Researcher: The target is a DUF6794 domain-containing protein from Pseudomonadota: MKKTLLLALIISTAASAQDEQNLGPDKWPTTVEATVADILASLSAEDKEMLRKNKKDELIMYHHGWGTGIRNYYGLWRGNEKLIESACGKGCHPDEASMVIIKAVWSSLQHEG

The starting binder is an antibody Fv: VH: QVQLVQSGAEVKKPGASVKVSCKASGYTFTDKLMHWVRQAPGQGLEYMGWIVPGSGKTNYAQKFQGRVTMTRDTSISTVYMEVRRLRSDDTAVYYCATSKYEDLVWGQGTLVTVSS VL: DIVMTQSPSSLSASVGDRVTITCRASQNINSALHWYQHEPGKAPKLLIYAANRLQGGVTSRFSGSGSGTDFTLTISTLQPEDFATYYCLQVASLIFTFGGGTKVDIK

Predicted complex (target, then binder):
Amino acid sequence: MKKTLLLALIISTAASAQDEQNLGPDKWPTTVEATVADILASLSAEDKEMLRKNKKDELIMYHHGWGTGIRNYYGLWRGNEKLIESACGKGCHPDEASMVIIKAVWSSLQHEG
Amino acid sequence: QVQLVQSGAEVKKPGASVKVSCKASGYTFTDKLMHWVRQAPGQGLEYMGWIVPGSGKTNYAQKFQGRVTMTRDTSISTVYMEVRRLRSDDTAVYYCATSKYEDLVWGQGTLVTVSS
Amino acid sequence: DIVMTQSPSSLSASVGDRVTITCRASQNINSALHWYQHEPGKAPKLLIYAANRLQGGVTSRFSGSGSGTDFTLTISTLQPEDFATYYCLQVASLIFTFGGGTKVDIK
């Protein structure tokens, strides 16, 4: 399977069918745990397998693609300060918060085997 | 301050290889992906691929598969990009780039001229 | 690799004109598209990220719209400093792809 196709599927799940209707803070998950659960529910088995195979120090490759999707979809630029605080403390940059989320998804997949 | 400094211009004959270096400073070298982009004279920007400096993992655009190899030396915070079997249409300015937030920070560029 | 089709390849315009540049992706990239301005001798400058978000320090004359496969960069009132080449960049896949560029020249 080509990596371009798998990444497009991951990006697609990060921008689910509710992104246009989910504009307010009452719809966004506010903890890393809830966000990880939401992402895992949306990933295909194929996407999970691709992510599972990565090493932790390789996950920076998702910073612009999937990471941009996470930052935008989960409101990290639009006032989801509770999620930012959950990820890396008050005033933490959305870039760092999205990488914490990506690493947490990856970590969860390591235990599902 | 994130800074990328590239090796100097090169003139090569068709069929040869070229290896361009990109030295990073102002950040932890292994924290960011390193991208390579080129621009032929009078042409648009062309994405070539990336390397993960920590692991050495690479990924190349389809056009460059089999002709491009990226490597790194973490002890001197330097990435290398090699193009083999050079053709005249490989004449271009080659750039390394790394992430800064949603943007890229670019090296100064390295002109590679391929002529007979 | 995702193919980005950018149009037009060039255009001529006057100061004060409204300019519209489009990019079309060969597959759904959601909002994972950036717009860059490139002047000869300088590094490319990020204008718009994630399809419609204005980069800090960039004038609000620039705006972006679209999602999925069709994207638009708009310059509302062209200024002398806006004569440059513009590129879209998809960042949805692990391998990025630039559009072919749009050269905006003075009429």

Where do they meet?

Modeller: Mainly along the target's helical stretch around M61 and H64, which heavy L33 and W50 and light V91, L94 and F96 surround. CDR-H3 also reaches target H63, T68, R71 and H93. Binder residues are labelled heavy or light and numbered sequentially along each chain. All structures and binding effects here are computed, not measured.

Researcher: Light A92, in CDR-L3, only grazes target I11 and G65. Is the A92Y mutant predicted to bind more tightly or more loosely than the parent sequence?

Modeller: More loosely. It has no reliable bound structure, so the cause is unclear, though the large ring may be hard to accommodate in this setting. Alanine stays.

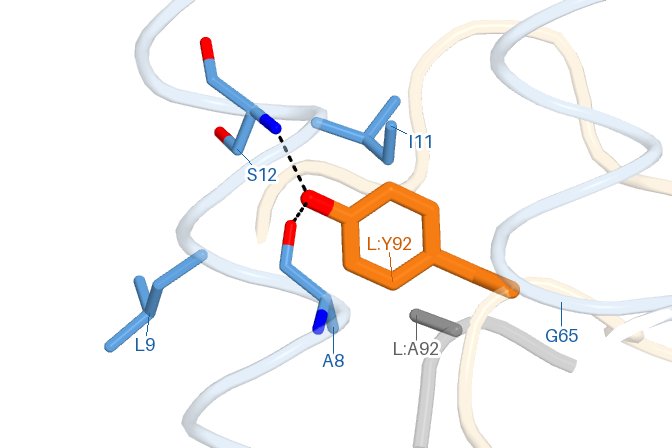
Light A92Y near target A8, I11 and G65, with the old side chain gray, the new one orange and target residues blue. The close-ups each come from a single predicted structure, whose polar contacts are dashed; a bond that most other predictions lack is treated as absent in the text.

Researcher: Light V91 rests against target H64 and makes a backbone hydrogen bond with G65. Say we introduce V91Y. Gain, loss or no real difference?

Modeller: A predicted loss, so valine remains. The mutant's placement is uncertain. A bulky tyrosine could push the two backbones apart, and their hydrogen bond needs a close approach.

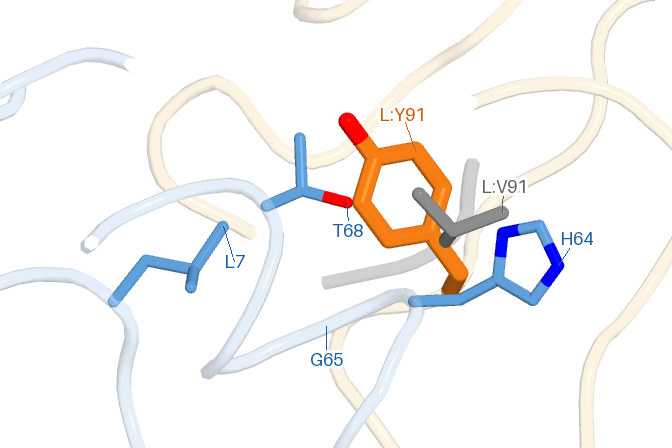
Light V91Y with target H64, G65 and T68.

Researcher: Light F96, also in CDR-L3, lies against target H64. Is the F96I mutant a stronger or weaker binder?

Modeller: Weaker, by prediction, with no dependable pose. Isoleucine is still hydrophobic, but it probably cannot cover the histidine as a flat aromatic ring does. Phenylalanine is kept.

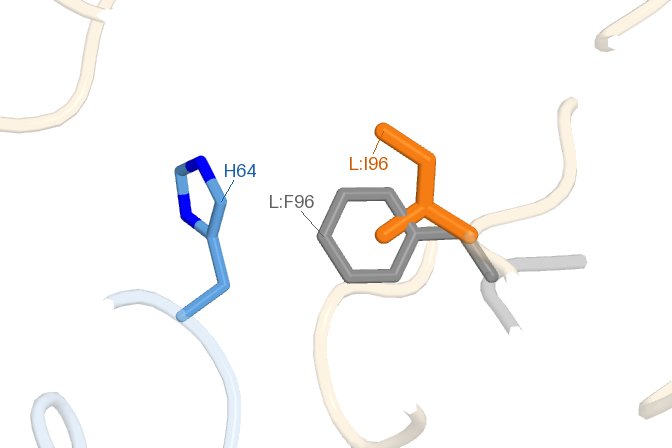
Light F96I beside target H64.

Researcher: Heavy L33, in CDR-H1, nestles against target I60 and M61, while light A92 skims I11 and G65. Is complex formation favoured or disfavoured by heavy L33W together with light A92N?

Modeller: Strongly disfavoured in the prediction, and neither is retained. No convincing complex emerges. Tryptophan may overfill the hydrophobic contact, but the effects of the two changes cannot be separated.

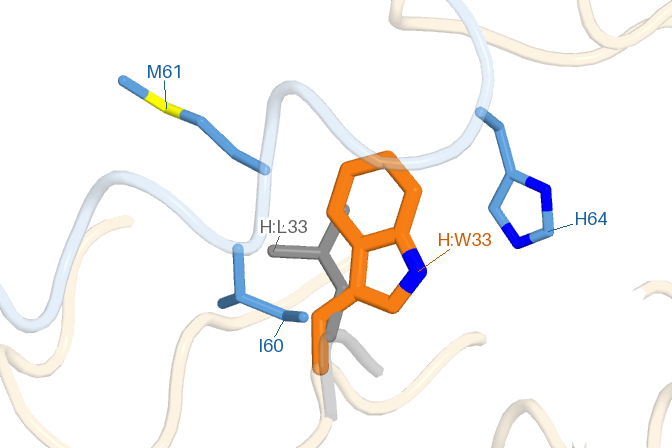
Heavy L33W with target I60, M61 and H64.

Researcher: Light S93, in CDR-L3, has only a glancing contact with target L7. Does S93G tighten or loosen binding?

Modeller: It is expected to loosen it, so serine stays. The bound arrangement is unresolved, and so faint a contact hardly explains the loss. Glycine might make the loop too flexible to position its neighbours.

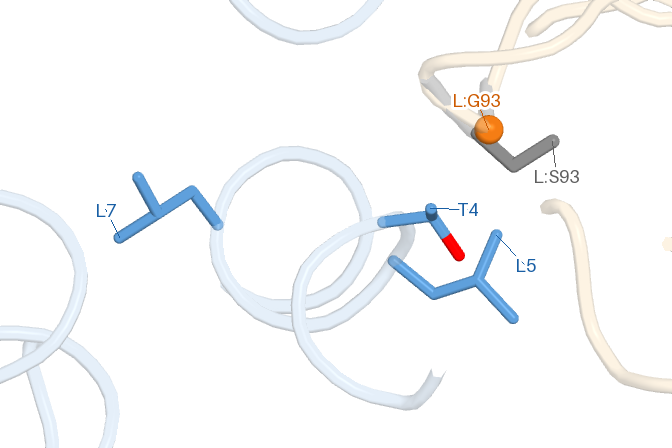
Light S93G near target T4, L5 and L7.

Researcher: Suppose we make heavy L33I alone, where leucine meets target I60 and M61. Gain, loss or much the same?

Modeller: A computed loss, without a trustworthy pose. Isoleucine matches leucine in size but branches closer to the backbone, which suggests that shape matters at this patch. Leucine remains.

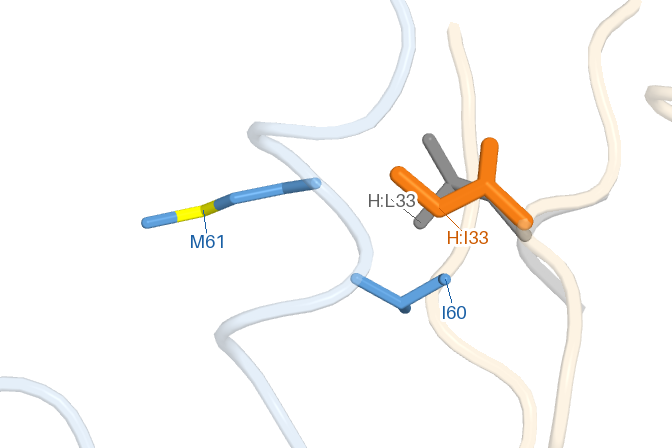
Heavy L33I beside target I60 and M61.

Researcher: Light Y49, a framework residue, just brushes target W77. Is the Y49H mutant stronger or weaker?

Modeller: Neither; it is predicted to be about on par with the parent sequence, which stands. Histidine brushes target W77 too, so one ring seems to replace the other in a marginal contact.

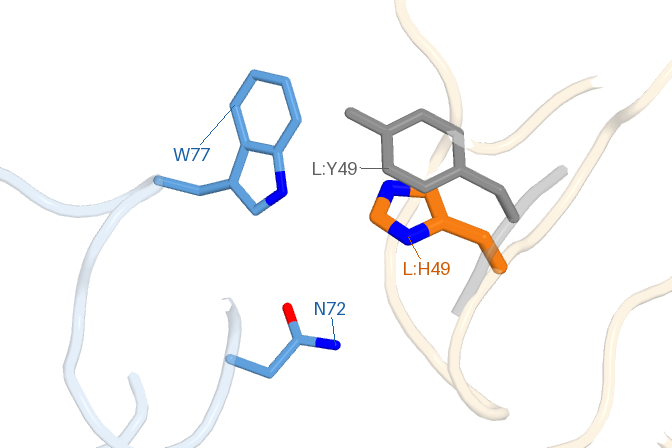
Light Y49H with target N72 and W77.

Researcher: Heavy S99, in CDR-H3, hydrogen-bonds to target H64. Does S99D favour or disfavour the complex?

Modeller: It favours the modelled complex, and this mutant becomes the parent sequence. Aspartate keeps the hydrogen bond and also fits against target H63 and H64. A carboxylate is a good acceptor for a histidine NH, which, with the closer packing, may explain the gain.

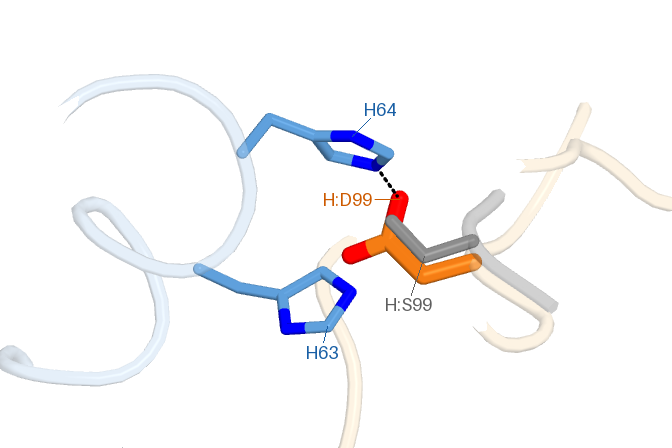
Heavy S99D beside target H63 and H64.

Researcher: Heavy E102, in the same loop, hydrogen-bonds to target T68 and forms a salt bridge with R71, while lying near D95. Does the E102Q mutant bind more tightly or more loosely?

Modeller: Far more tightly, by prediction, and the change is carried forward. Glutamine gives up the links to target T68 and R71 and settles against D95, making hydrogen bonds that include one through the backbone. Heavy D99 also loses its packing with target H63. Replacing repulsion between two acids with an amide that can donate hydrogen bonds apparently outweighs those losses.

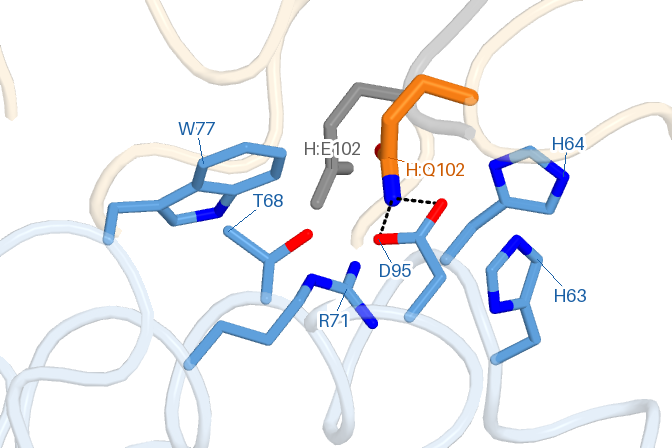
Heavy E102Q with target T68, R71 and D95.

Researcher: Heavy Y101 now lies against target H93, D95 and E96, with a hydrogen bond to E96 and a backbone one to H63. Light L94 contacts target K3, L7, M61 and Y62. Say we combine heavy Y101N and light L94W. Gain or loss?

Modeller: A large predicted loss, and both are dropped. The mutant cannot be placed reliably. Asparagine may sacrifice the ring's broad contact, and tryptophan may crowd the leucine's space, but either or both could be responsible.

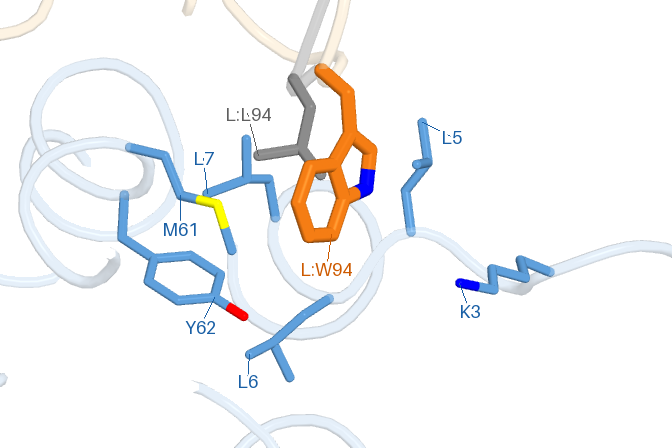
Light L94W among target K3, L7, M61 and Y62.

Researcher: In the current parent sequence, light A92 lightly touches target L7, I11 and G65. Is A92Y stronger or weaker in this background?

Modeller: Weaker in the prediction, so alanine stays. Tyrosine reaches target L5 and A8, but light N30 loses its packing against target I11. The ring may be gaining contacts at a neighbour's expense.

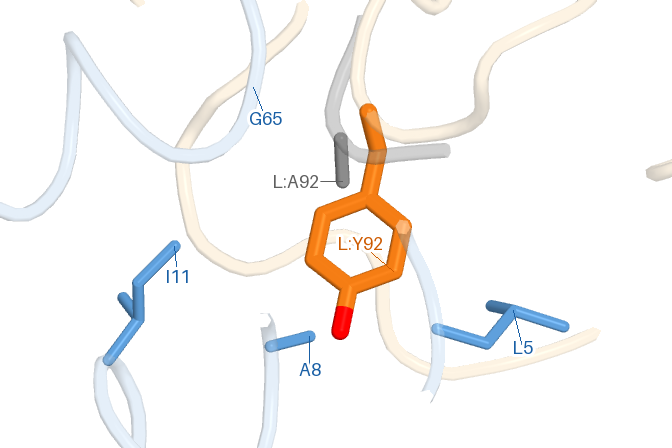
Light A92Y with target L5, A8, I11 and G65.

Researcher: Light R53, in CDR-L2, leans on target W77 and sits near the similarly charged R78. Is complex formation favoured or disfavoured by R53I?

Modeller: Disfavoured, as computed, and arginine is kept. Isoleucine finds no lasting contact, and light N30 no longer packs against target I11. Arginine's long reach to the tryptophan is probably worth more than relief from the nearby positive charge.

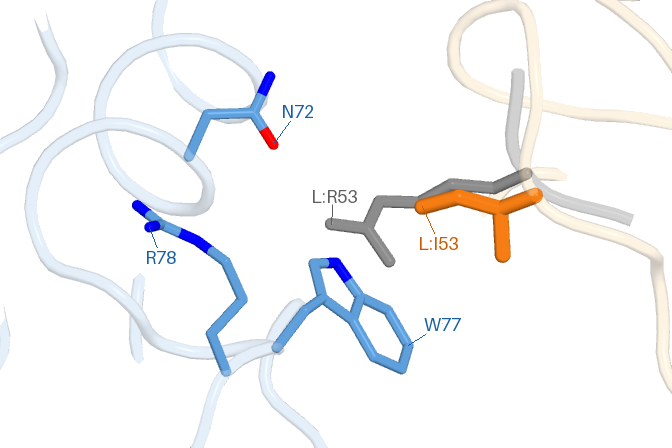
Light R53I near target W77 and R78.

Researcher: Light A32, in CDR-L1, sits against target T68. Does the A32V mutant hold the target more tightly or more loosely?

Modeller: Neither; it is expected to bind about as well, and is not adopted. Valine still meets target T68. Light N30 gains a hydrogen bond to the target's S12 backbone and contact with S16, but loses I11, while heavy Q102 loses packing with target D95. These exchanges may cancel out.

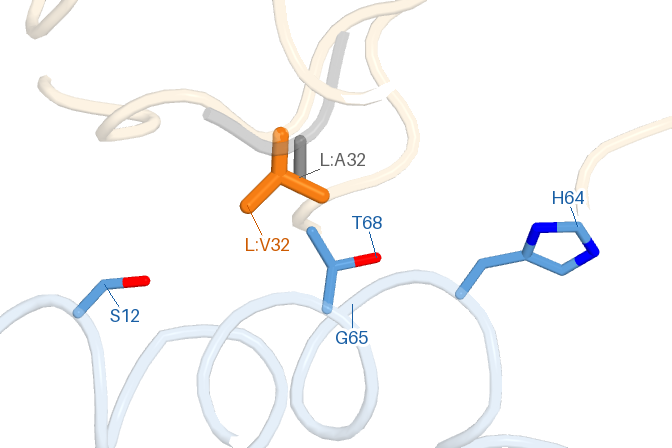
Light A32V with target S12, G65 and T68.

Researcher: Heavy D31, in CDR-H1, grazes target I60, and light Y49 now rests against target W77. Say we introduce heavy D31T with light Y49F. Gain, loss or no real difference?

Modeller: A predicted gain, and both join the parent sequence. Threonine still grazes target I60 and phenylalanine still rests against W77, so the contacts do not explain it. Less polar groups may suit these hydrophobic neighbours, but neither change can be credited alone.

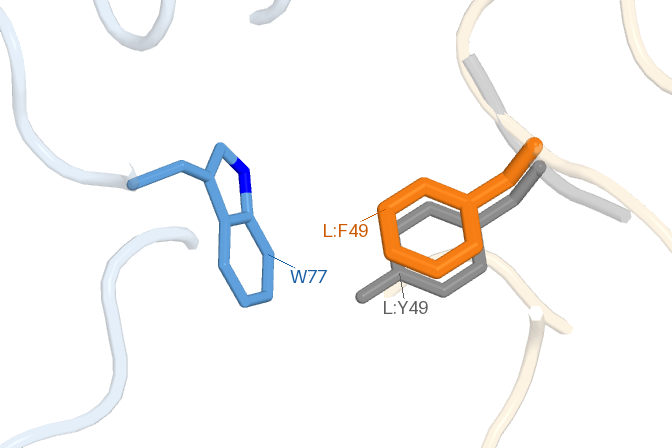
Light Y49F beside target W77.

Researcher: Light A92 now makes only faint contact with target A8 and G65. Is the A92Y mutant stronger or weaker than this parent sequence?

Modeller: About on par in the prediction, so alanine remains. Tyrosine lies against target L7 and I11 and hydrogen-bonds to the backbone of A8. Its cost seems to depend on the surrounding sequence, and here the added contacts may only offset the difficulty of fitting the ring.

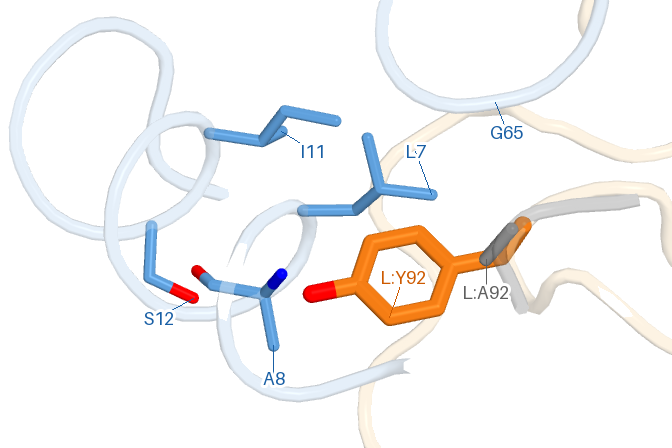
Light A92Y with target L7, A8 and I11.

Researcher: Heavy G54, in CDR-H2, scarcely reaches target D57. Does G54S favour or disfavour complex formation?

Modeller: Neither; modelled formation is essentially unaffected, and glycine stays. Serine presses against target D57 and hydrogen-bonds to it, but the binder shifts position, which may offset the new bond.

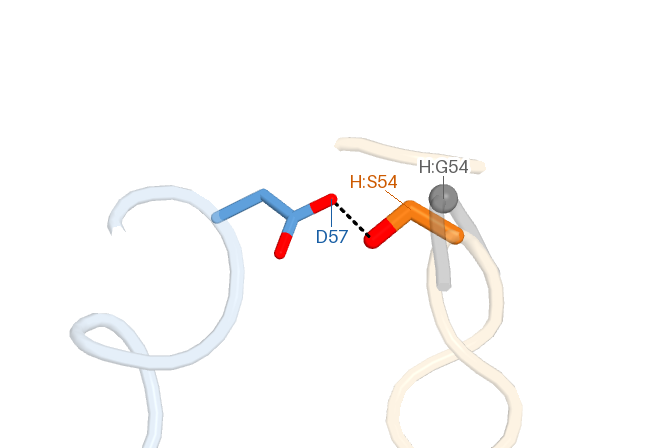
Heavy G54S beside target D57.

Researcher: Which design comes out best overall?

Modeller: The one carrying heavy D31T, S99D and E102Q with light Y49F. It is predicted to bind far better than the start, and its interface is modelled with confidence.

Its sequence is: VH: QVQLVQSGAEVKKPGASVKVSCKASGYTFTTKLMHWVRQAPGQGLEYMGWIVPGSGKTNYAQKFQGRVTMTRDTSISTVYMEVRRLRSDDTAVYYCATDKYQDLVWGQGTLVTVSS VL: DIVMTQSPSSLSASVGDRVTITCRASQNINSALHWYQHEPGKAPKLLIFAANRLQGGVTSRFSGSGSGTDFTLTISTLQPEDFATYYCLQVASLIFTFGGGTKVDIK

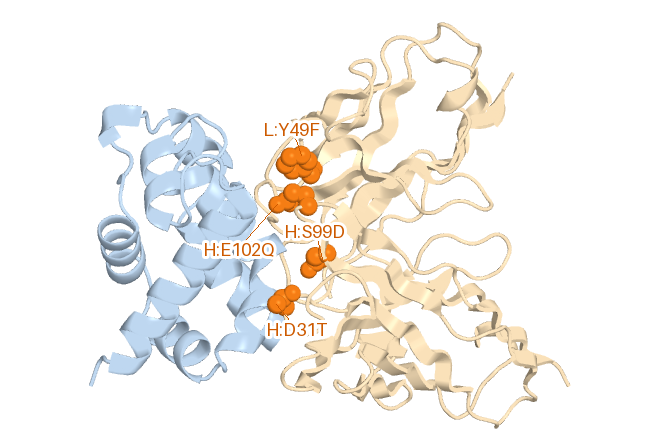
The whole final complex, with the target pale blue, the binder pale orange and side chains that differ from the start as orange spheres.

Researcher: What does this target want from a binder?

Modeller: The predictions favour a CDR-H3 matched to the target's histidines and acids: aspartate at heavy 99 against target H63 and H64, and a neutral amide at heavy 102 against target D95, the largest gain of any step. Between them, heavy Y101 covers target H93, D95 and E96, although its contribution is never isolated.

Around that polar centre, they favour closely fitted hydrophobic side chains: leucine at heavy 33 for target I60 and M61, and a compact valine at light 91 with an aromatic ring at light 96 for target H64. Heavy W50 and light L94 also enclose target M61. Target W77 is served by the long side chain of light R53 and a ring at light 49, where phenylalanine is favoured in combination with heavy T31.

The predictions argue against an acid facing target D95, a bulky ring at light 91, different branching at heavy 33, glycine at light 93, and isoleucine at light 53 or 96. Extra contacts alone are not enough: tyrosine at light 92 and serine at heavy 54 can both make them without improving predicted binding.